# Fitting a minibinder to shikimate kinase

This site on bacterial shikimate kinase poses a mixed chemical problem. Small alanines and bulky hydrophobic side chains sit beside polar and acidic groups, so a binder must cover greasy surface without leaving buried polar atoms unpaired. All structures and binding outcomes here are computed, not measured.

Target sequence: MHRVVIFGNSGSGKSTLAMARSASLGCPLLDLDTIAWEAGAETPTRRSPEASRSAIHDFVHSAESWVIEGCYADLLELAIPHATEIVFLNPGTETCIENARQRPWEPHKYASPAAQDANLAMLIAWIRDYEQRVDEFSYTAHRRLFDGFQRRKRELQSNARQTG

Starting binder: MSEEERRKEEALRKLEEALRRIERRIREVRSPEALSAYRGAKKGAIMMIEAAERNPGESVEFFEGFVRAAEEGIRKAEELE

Modelled complex:
Amino acid sequence: MHRVVIFGNSGSGKSTLAMARSASLGCPLLDLDTIAWEAGAETPTRRSPEASRSAIHDFVHSAESWVIEGCYADLLELAIPHATEIVFLNPGTETCIENARQRPWEPHKYASPAAQDANLAMLIAWIRDYEQRVDEFSYTAHRRLFDGFQRRKRELQSNARQTG
Amino acid sequence: MSEEERRKEEALRKLEEALRRIERRIREVRSPEALSAYRGAKKGAIMMIEAAERNPGESVEFFEGFVRAAEEGIRKAEELE
Repeated sequence: MHRVVIFGNSGSGKSTLAMARSASLGCPLLDLDTIAWEAGAETPTRRSPEASRSAIHDFVHSAESWVIEGCYADLLELAIPHATEIVFLNPGTETCIENARQRPWEPHKYASPAAQDANLAMLIAWIRDYEQRVDEFSYTAHRRLFDGFQRRKRELQSNARQTG
Repeated sequence: MSEEERRKEEALRKLEEALRRIERRIREVRSPEALSAYRGAKKGAIMMIEAAERNPGESVEFFEGFVRAAEEGIRKAEELE
């Protein structure tokens, strides 16, 4: 059985690697973005700690193998005790920024490529501050989770095509 | 209060003002493209305000960088009106 947690900064390639691992293993994938925020809230609001624990618990017990990916250290901390392997995508902030600039248009999120481009500066600012901040989105939080894990782990410092 | 603390407080005030401007534009614009951009900018501004409030010990550039990003987002959204 394979229980994989993949994490890193926005723009690090988490989603691409997670989808490849999920497809290769034939197992479910959880993107933490889908559970981190209260549904239907007018203002972006983080899901409560109790609801977050429940959602993670239900997912990790739903199958023998699974992939979880995300940037939320508080949610990752709930998932990692169940993992057989963790992967920290740490290609460096400049690489993450370049990946963000090259992102394809997402029609389900933005009405046009120009509307998506209008939000690029804020995404880059978010990505750039990874190593400076000290919250659940930070390099420090991710480093702590990685260094503390005692089973199979990999830190990837480049985006050379990742397959598994 | 130190000069750095004053600059951080000013940056947070500017972010809050940017959010209010974004919310006003959302109520007034008719272009679906501009509305999409402003809704994205609203989410970004809220997240940056929360990050600034939760990281009070960070550099002035951390705070002022968010202001510049919000102002750029607004300017780009205005071009779509």

Every swap is in the binder, and each trial is made on, and compared with, the best design so far.

## Trial 1

Problem: How is the thermodynamic favourability of binding affected by F62Y and E72P?

Solution: It is predicted to fall sharply. In helix 3, Y62 gains a hydrogen bond to target D129 but loses phenylalanine's packing against target R133. P72 still touches target A121, though proline lacks a backbone NH and may distort the helix. Helix 2 also loses contacts with target N119 and T43. Neither swap is isolated, and both are dropped.

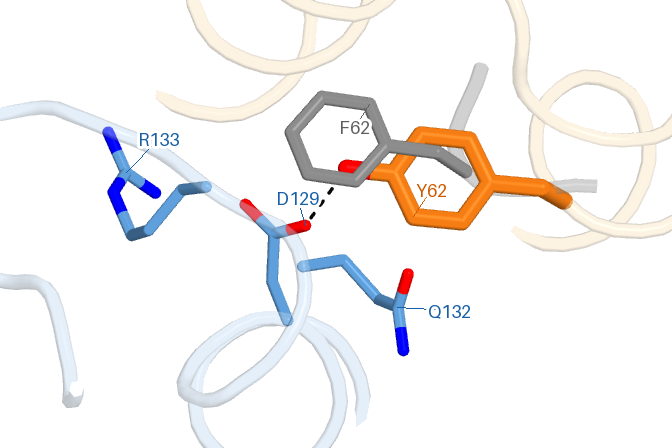
F62Y, with the old side chain gray, the new one orange, and target D129, Q132 and R133 blue. The close-ups each come from a single predicted structure, whose polar contacts are dashed; the discussion ignores those that don't recur across predictions.

## Trial 2

Problem: What happens to binding in the S36L variant?

Solution: It likely goes far down. S36, in helix 2, hydrogen-bonds to the backbone of target A111. Leucine cannot make that bond and may crowd the loop, but the variant has no reliable modelled placement to confirm this. Serine stays.

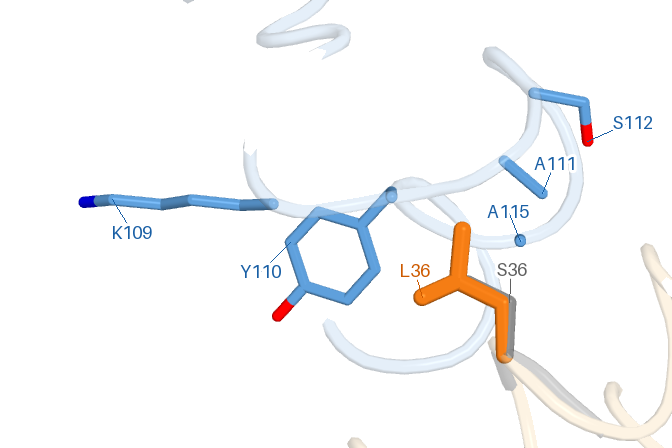
S36L overlaid on the earlier pose, beside target K109 through S112 and A115.

## Trial 3

Problem: Hypothetically, would E58V and A69I make this binder worse at binding the target or better?

Solution: Much worse, by prediction. Originally, loop residue E58 rests against target Q132, and A69 in helix 3 against target A121 and M122. Branched isoleucine may not fit there, but the new arrangement is uncertain and either swap could be responsible. Neither is kept.

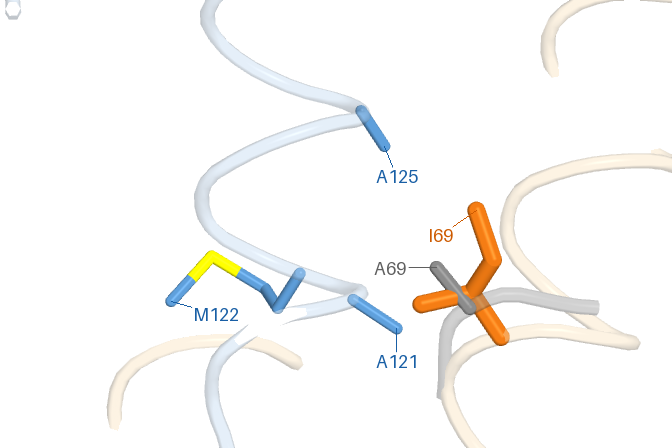
A69I beside target A121, M122 and A125.

## Trial 4

Problem: Quick sanity check on A51Q: gain, loss, or wash?

Solution: A large predicted loss. A51, in helix 2, only grazes target W126 and R133. Glutamine reaches R133 and hydrogen-bonds to it, while binder N55 loses its bond to target D135. The longer side chain may unsettle its surroundings, so alanine stays.

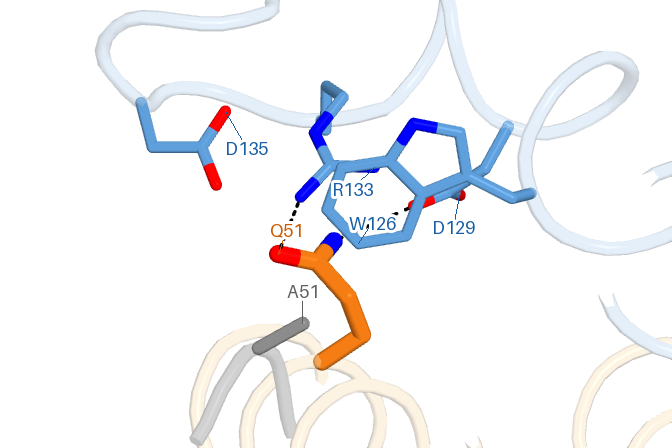
A51Q among target W126, D129, R133 and D135.

## Trial 5

Problem: How do A41G and N55S affect the thermodynamic favourability of binding?

Solution: It is predicted to go up. G41, in helix 2, retains the backbone hydrogen bond to target N119, while loop residue S55 gives up asparagine's bonds to target V134 and D135. Binder K42, K43 and M47 gain packing against target P44, W37 and F137, respectively, although I46 leaves target T43. The smaller residues may together let the helix settle differently. Both carry forward.

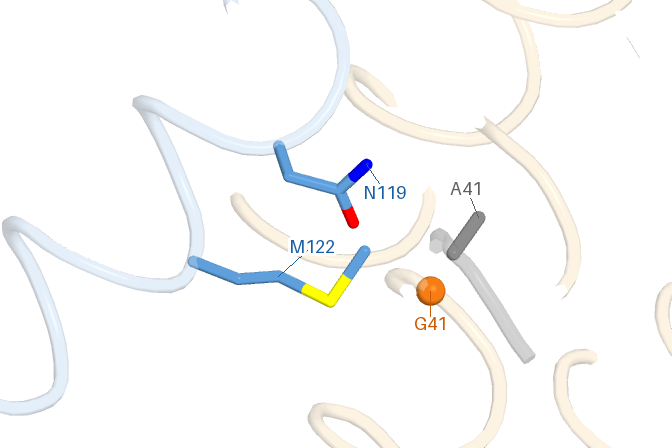
A41G beside target N119 and M122.

## Trial 6

Problem: What happens to binding in the E58R variant?

Solution: It likely stays put. Arginine preserves the loop's contact with target Q132 and adds a salt bridge to target D129. Perhaps the attraction only repays the cost of shedding water and ordering a flexible side chain. E58 stays.

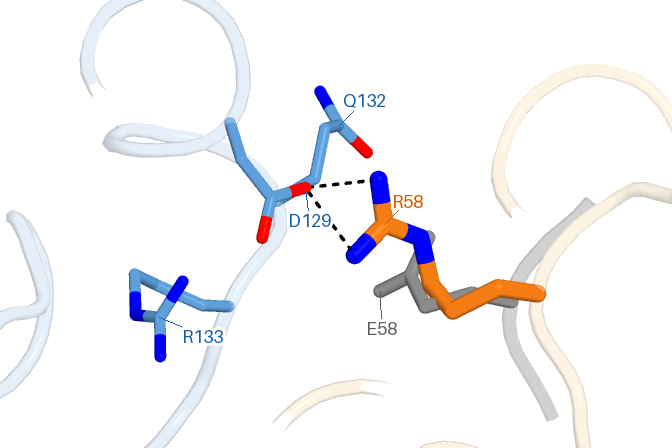
E58R near target D129, Q132 and R133.

## Trial 7

Problem: Would F62Y with K76E make binding worse or better?

Solution: Worse, in the prediction. Y62 adds a hydrogen bond to its contact with target D129. Farther along helix 3, E76 still touches target A118 but loses lysine's salt bridge to target D117. Like charges may now repel, though the swaps' effects cannot be separated. Both are dropped.

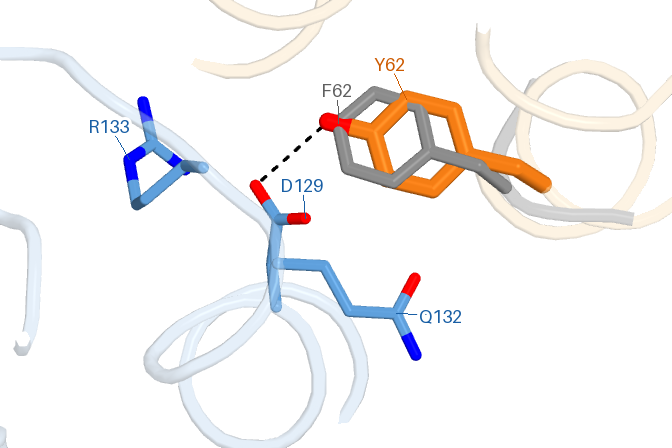
F62Y beside target D129, Q132 and R133.

## Trial 8

Problem: Quick check on K43L: gain, loss, or wash?

Solution: A predicted loss. From helix 2, lysine and leucine both lie against target W37 and P44, so the contacts do not explain the difference. K43 stays.

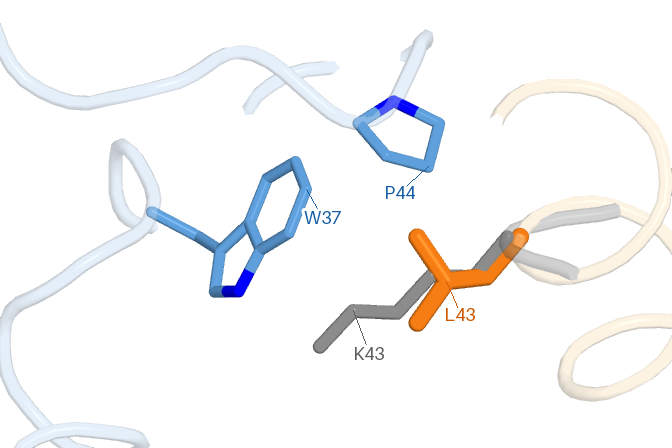
K43L against target W37 and P44.

## Trial 9

Problem: How is the favourability of binding affected by E33L and A69H?

Solution: It is expected to drop steeply. Leucine cannot reproduce the hydrogen bond from E33, in helix 2, to target S112, and histidine may be too large where A69 meets target A121 and M122. Without a dependable model of the complex, both explanations are tentative. Neither swap is kept.

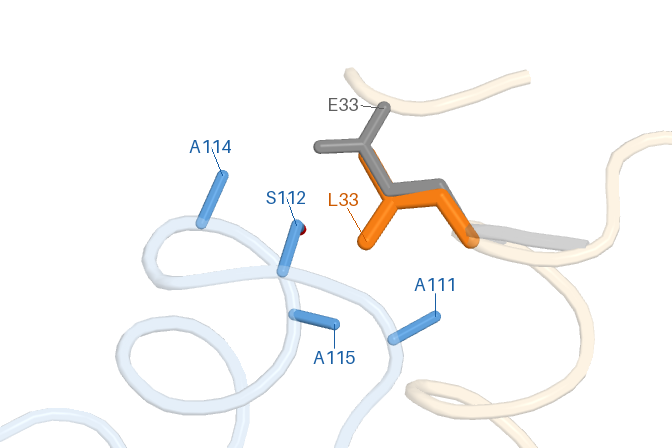
E33L overlaid on the earlier pose, near target A111, S112, A114 and A115.

## Trial 10

Problem: What happens to binding with G44M and G73A?

Solution: It likely goes up. Both glycines, in helices 2 and 3, scarcely reach the target. M44 now covers target M122 and L123, and A73 also meets M122, suggesting that the pair fills spare hydrophobic space. Binder S36, F66 and A70 gain packing against target Y110, W126 and M122, respectively. G41's hydrogen bond to target N119 and K76's salt bridge to target D117 are lost. Both swaps carry forward.

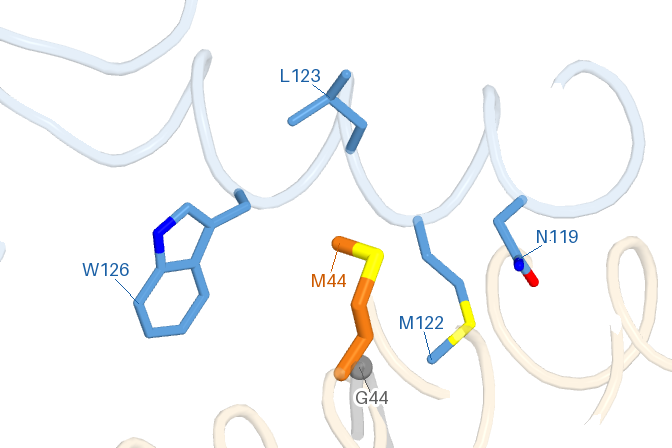
G44M among target N119, M122, L123 and W126.

## Trial 11

Problem: Hypothetically, would R54E and F66L make binding worse or better?

Solution: Far worse, as computed. R54E reverses the helix 2 charge that pairs with target E136, while F66L removes the helix 3 ring lying against target A125 and W126. Either could be costly, and the variant cannot be placed with confidence. Both are dropped.

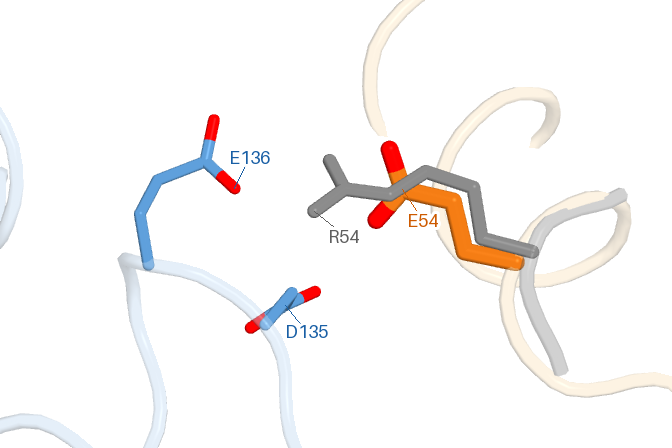
R54E overlaid on the earlier pose, beside target D135 and E136.

## Trial 12

Problem: Is K43R a gain, a loss, or a wash?

Solution: A predicted wash. Arginine keeps the contact with target W37 but not with target P44. Since leucine keeps both and fares worse, length or positive charge may matter here. Lysine stays.

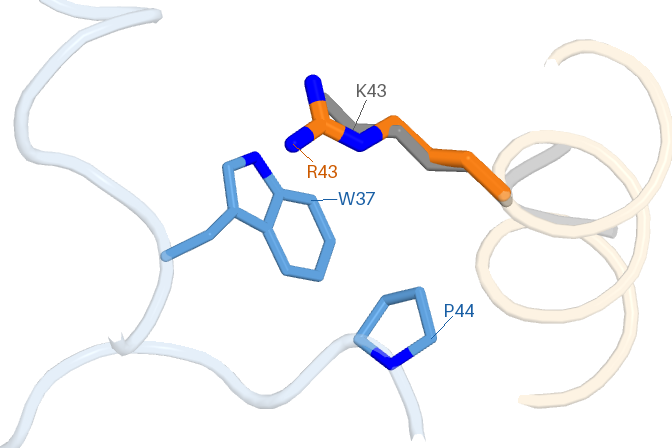
K43R beside target W37 and P44.

## Trial 13

Problem: How does F62W affect the thermodynamic favourability of binding?

Solution: It is predicted to go down. Tryptophan, like tyrosine, hydrogen-bonds to target D129, but phenylalanine's contact with target R133 disappears. The bond may not compensate for a poorer fit of the larger ring. F62 stays.

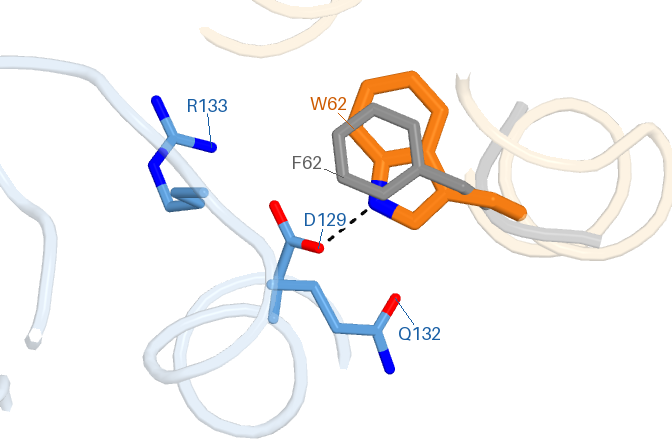
F62W near target D129, Q132 and R133.

## Trial 14

Problem: What happens to binding with E33T and A73E?

Solution: It likely falls a long way. T33 preserves the hydrogen bond to target S112 and touches target A115. E73 still meets target M122, adding contact with A118 and a hydrogen bond to N119, but binder A37 loses its own bond to N119. Packing against target Y110 and R133 also goes. Burying a charge beside target M122 is a plausible, unisolated cause. Neither swap is kept.

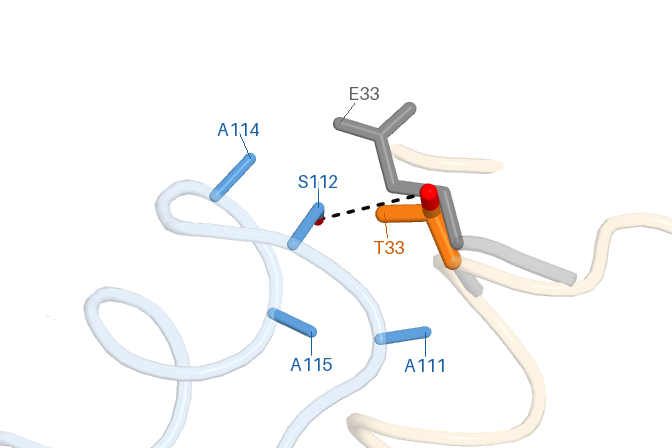
E33T near target A111, S112, A114 and A115.

## Trial 15

Problem: Would S36M and M47W make this binder worse or better?

Solution: Much worse, by prediction. Methionine cannot replace S36's hydrogen bond to target A111. Also in helix 2, flexible M47 nestles among target W37, W126 and F137, where rigid tryptophan may not fit. No trustworthy placement emerges to test either idea, and both swaps are dropped.

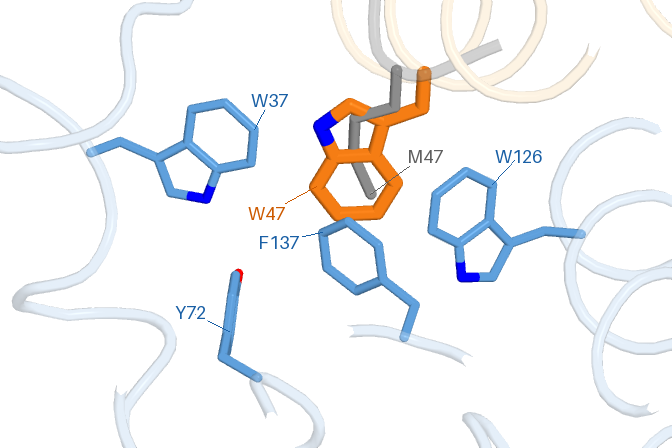
M47W among target W37, Y72, W126 and F137.

## Trial 16

Problem: Quick sanity check on F66Y: gain, loss, or wash?

Solution: A predicted gain. The ring stays against target A125 and trades contact with W126 for D129, whose carboxylate accepts a hydrogen bond from the new hydroxyl. Binder R54 also gains contact with target D135, and K76 recovers its salt bridge to target D117. Position 66 may offer better geometry for bonding to D129 than position 62 does. The swap is kept.

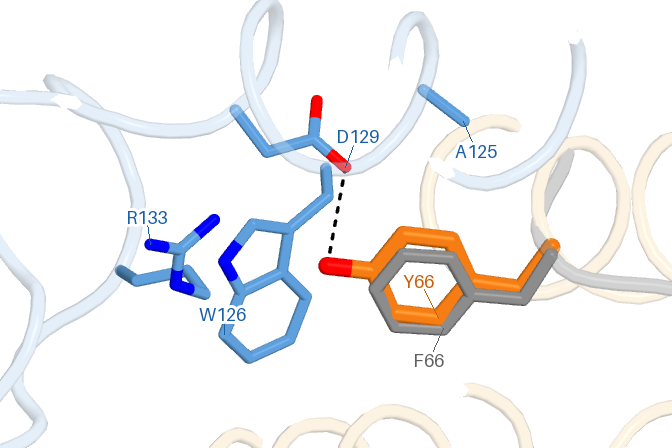
F66Y among target A125, W126, D129 and R133.

## What does this target want from a binder?

The overall best design carries A41G, G44M, N55S, F66Y and G73A, and is predicted to bind far better than the start.

Final binder: MSEEERRKEEALRKLEEALRRIERRIREVRSPEALSAYRGGKKMAIMMIEAAERSPGESVEFFEGYVRAAEEAIRKAEELE

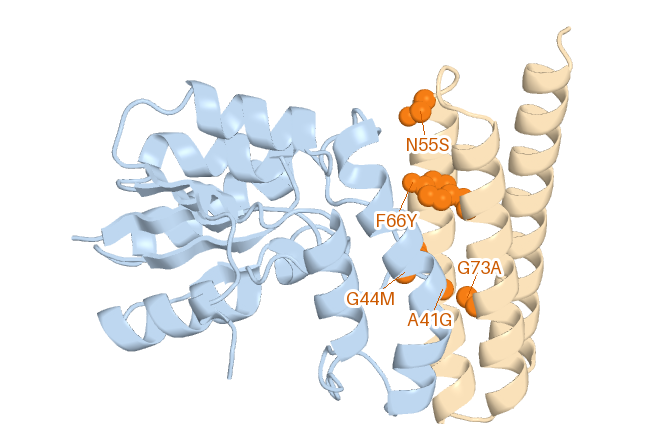
The final complex, with the target pale blue, the binder pale orange, and side chains that differ from the start as orange spheres.

The predictions favor a closely fitted hydrophobic centre. Flexible binder methionines at 44, 47 and 48 cover target W37, M122, L123, W126 and F137, while small alanines at 69, 70 and 73 meet target M122. Beside them, phenylalanine suits position 62, and tyrosine at 66 supplies a hydrogen bond to target D129.

Around that centre, they favor keeping polar partners: binder S36 for the target A111 backbone, E33 for target S112, and positive R54 and K76 for target E136 and D117, although those last three are tested only in paired swaps. Binder position 43 accepts lysine or arginine.

They disfavor leucine at 36 or 43, glutamine at 51 and tryptophan at 62. Paired swaps also caution against extra bulk at 47 or 69, proline at 72 and an acid at 73. An added hydrogen bond or salt bridge does not by itself ensure better predicted binding.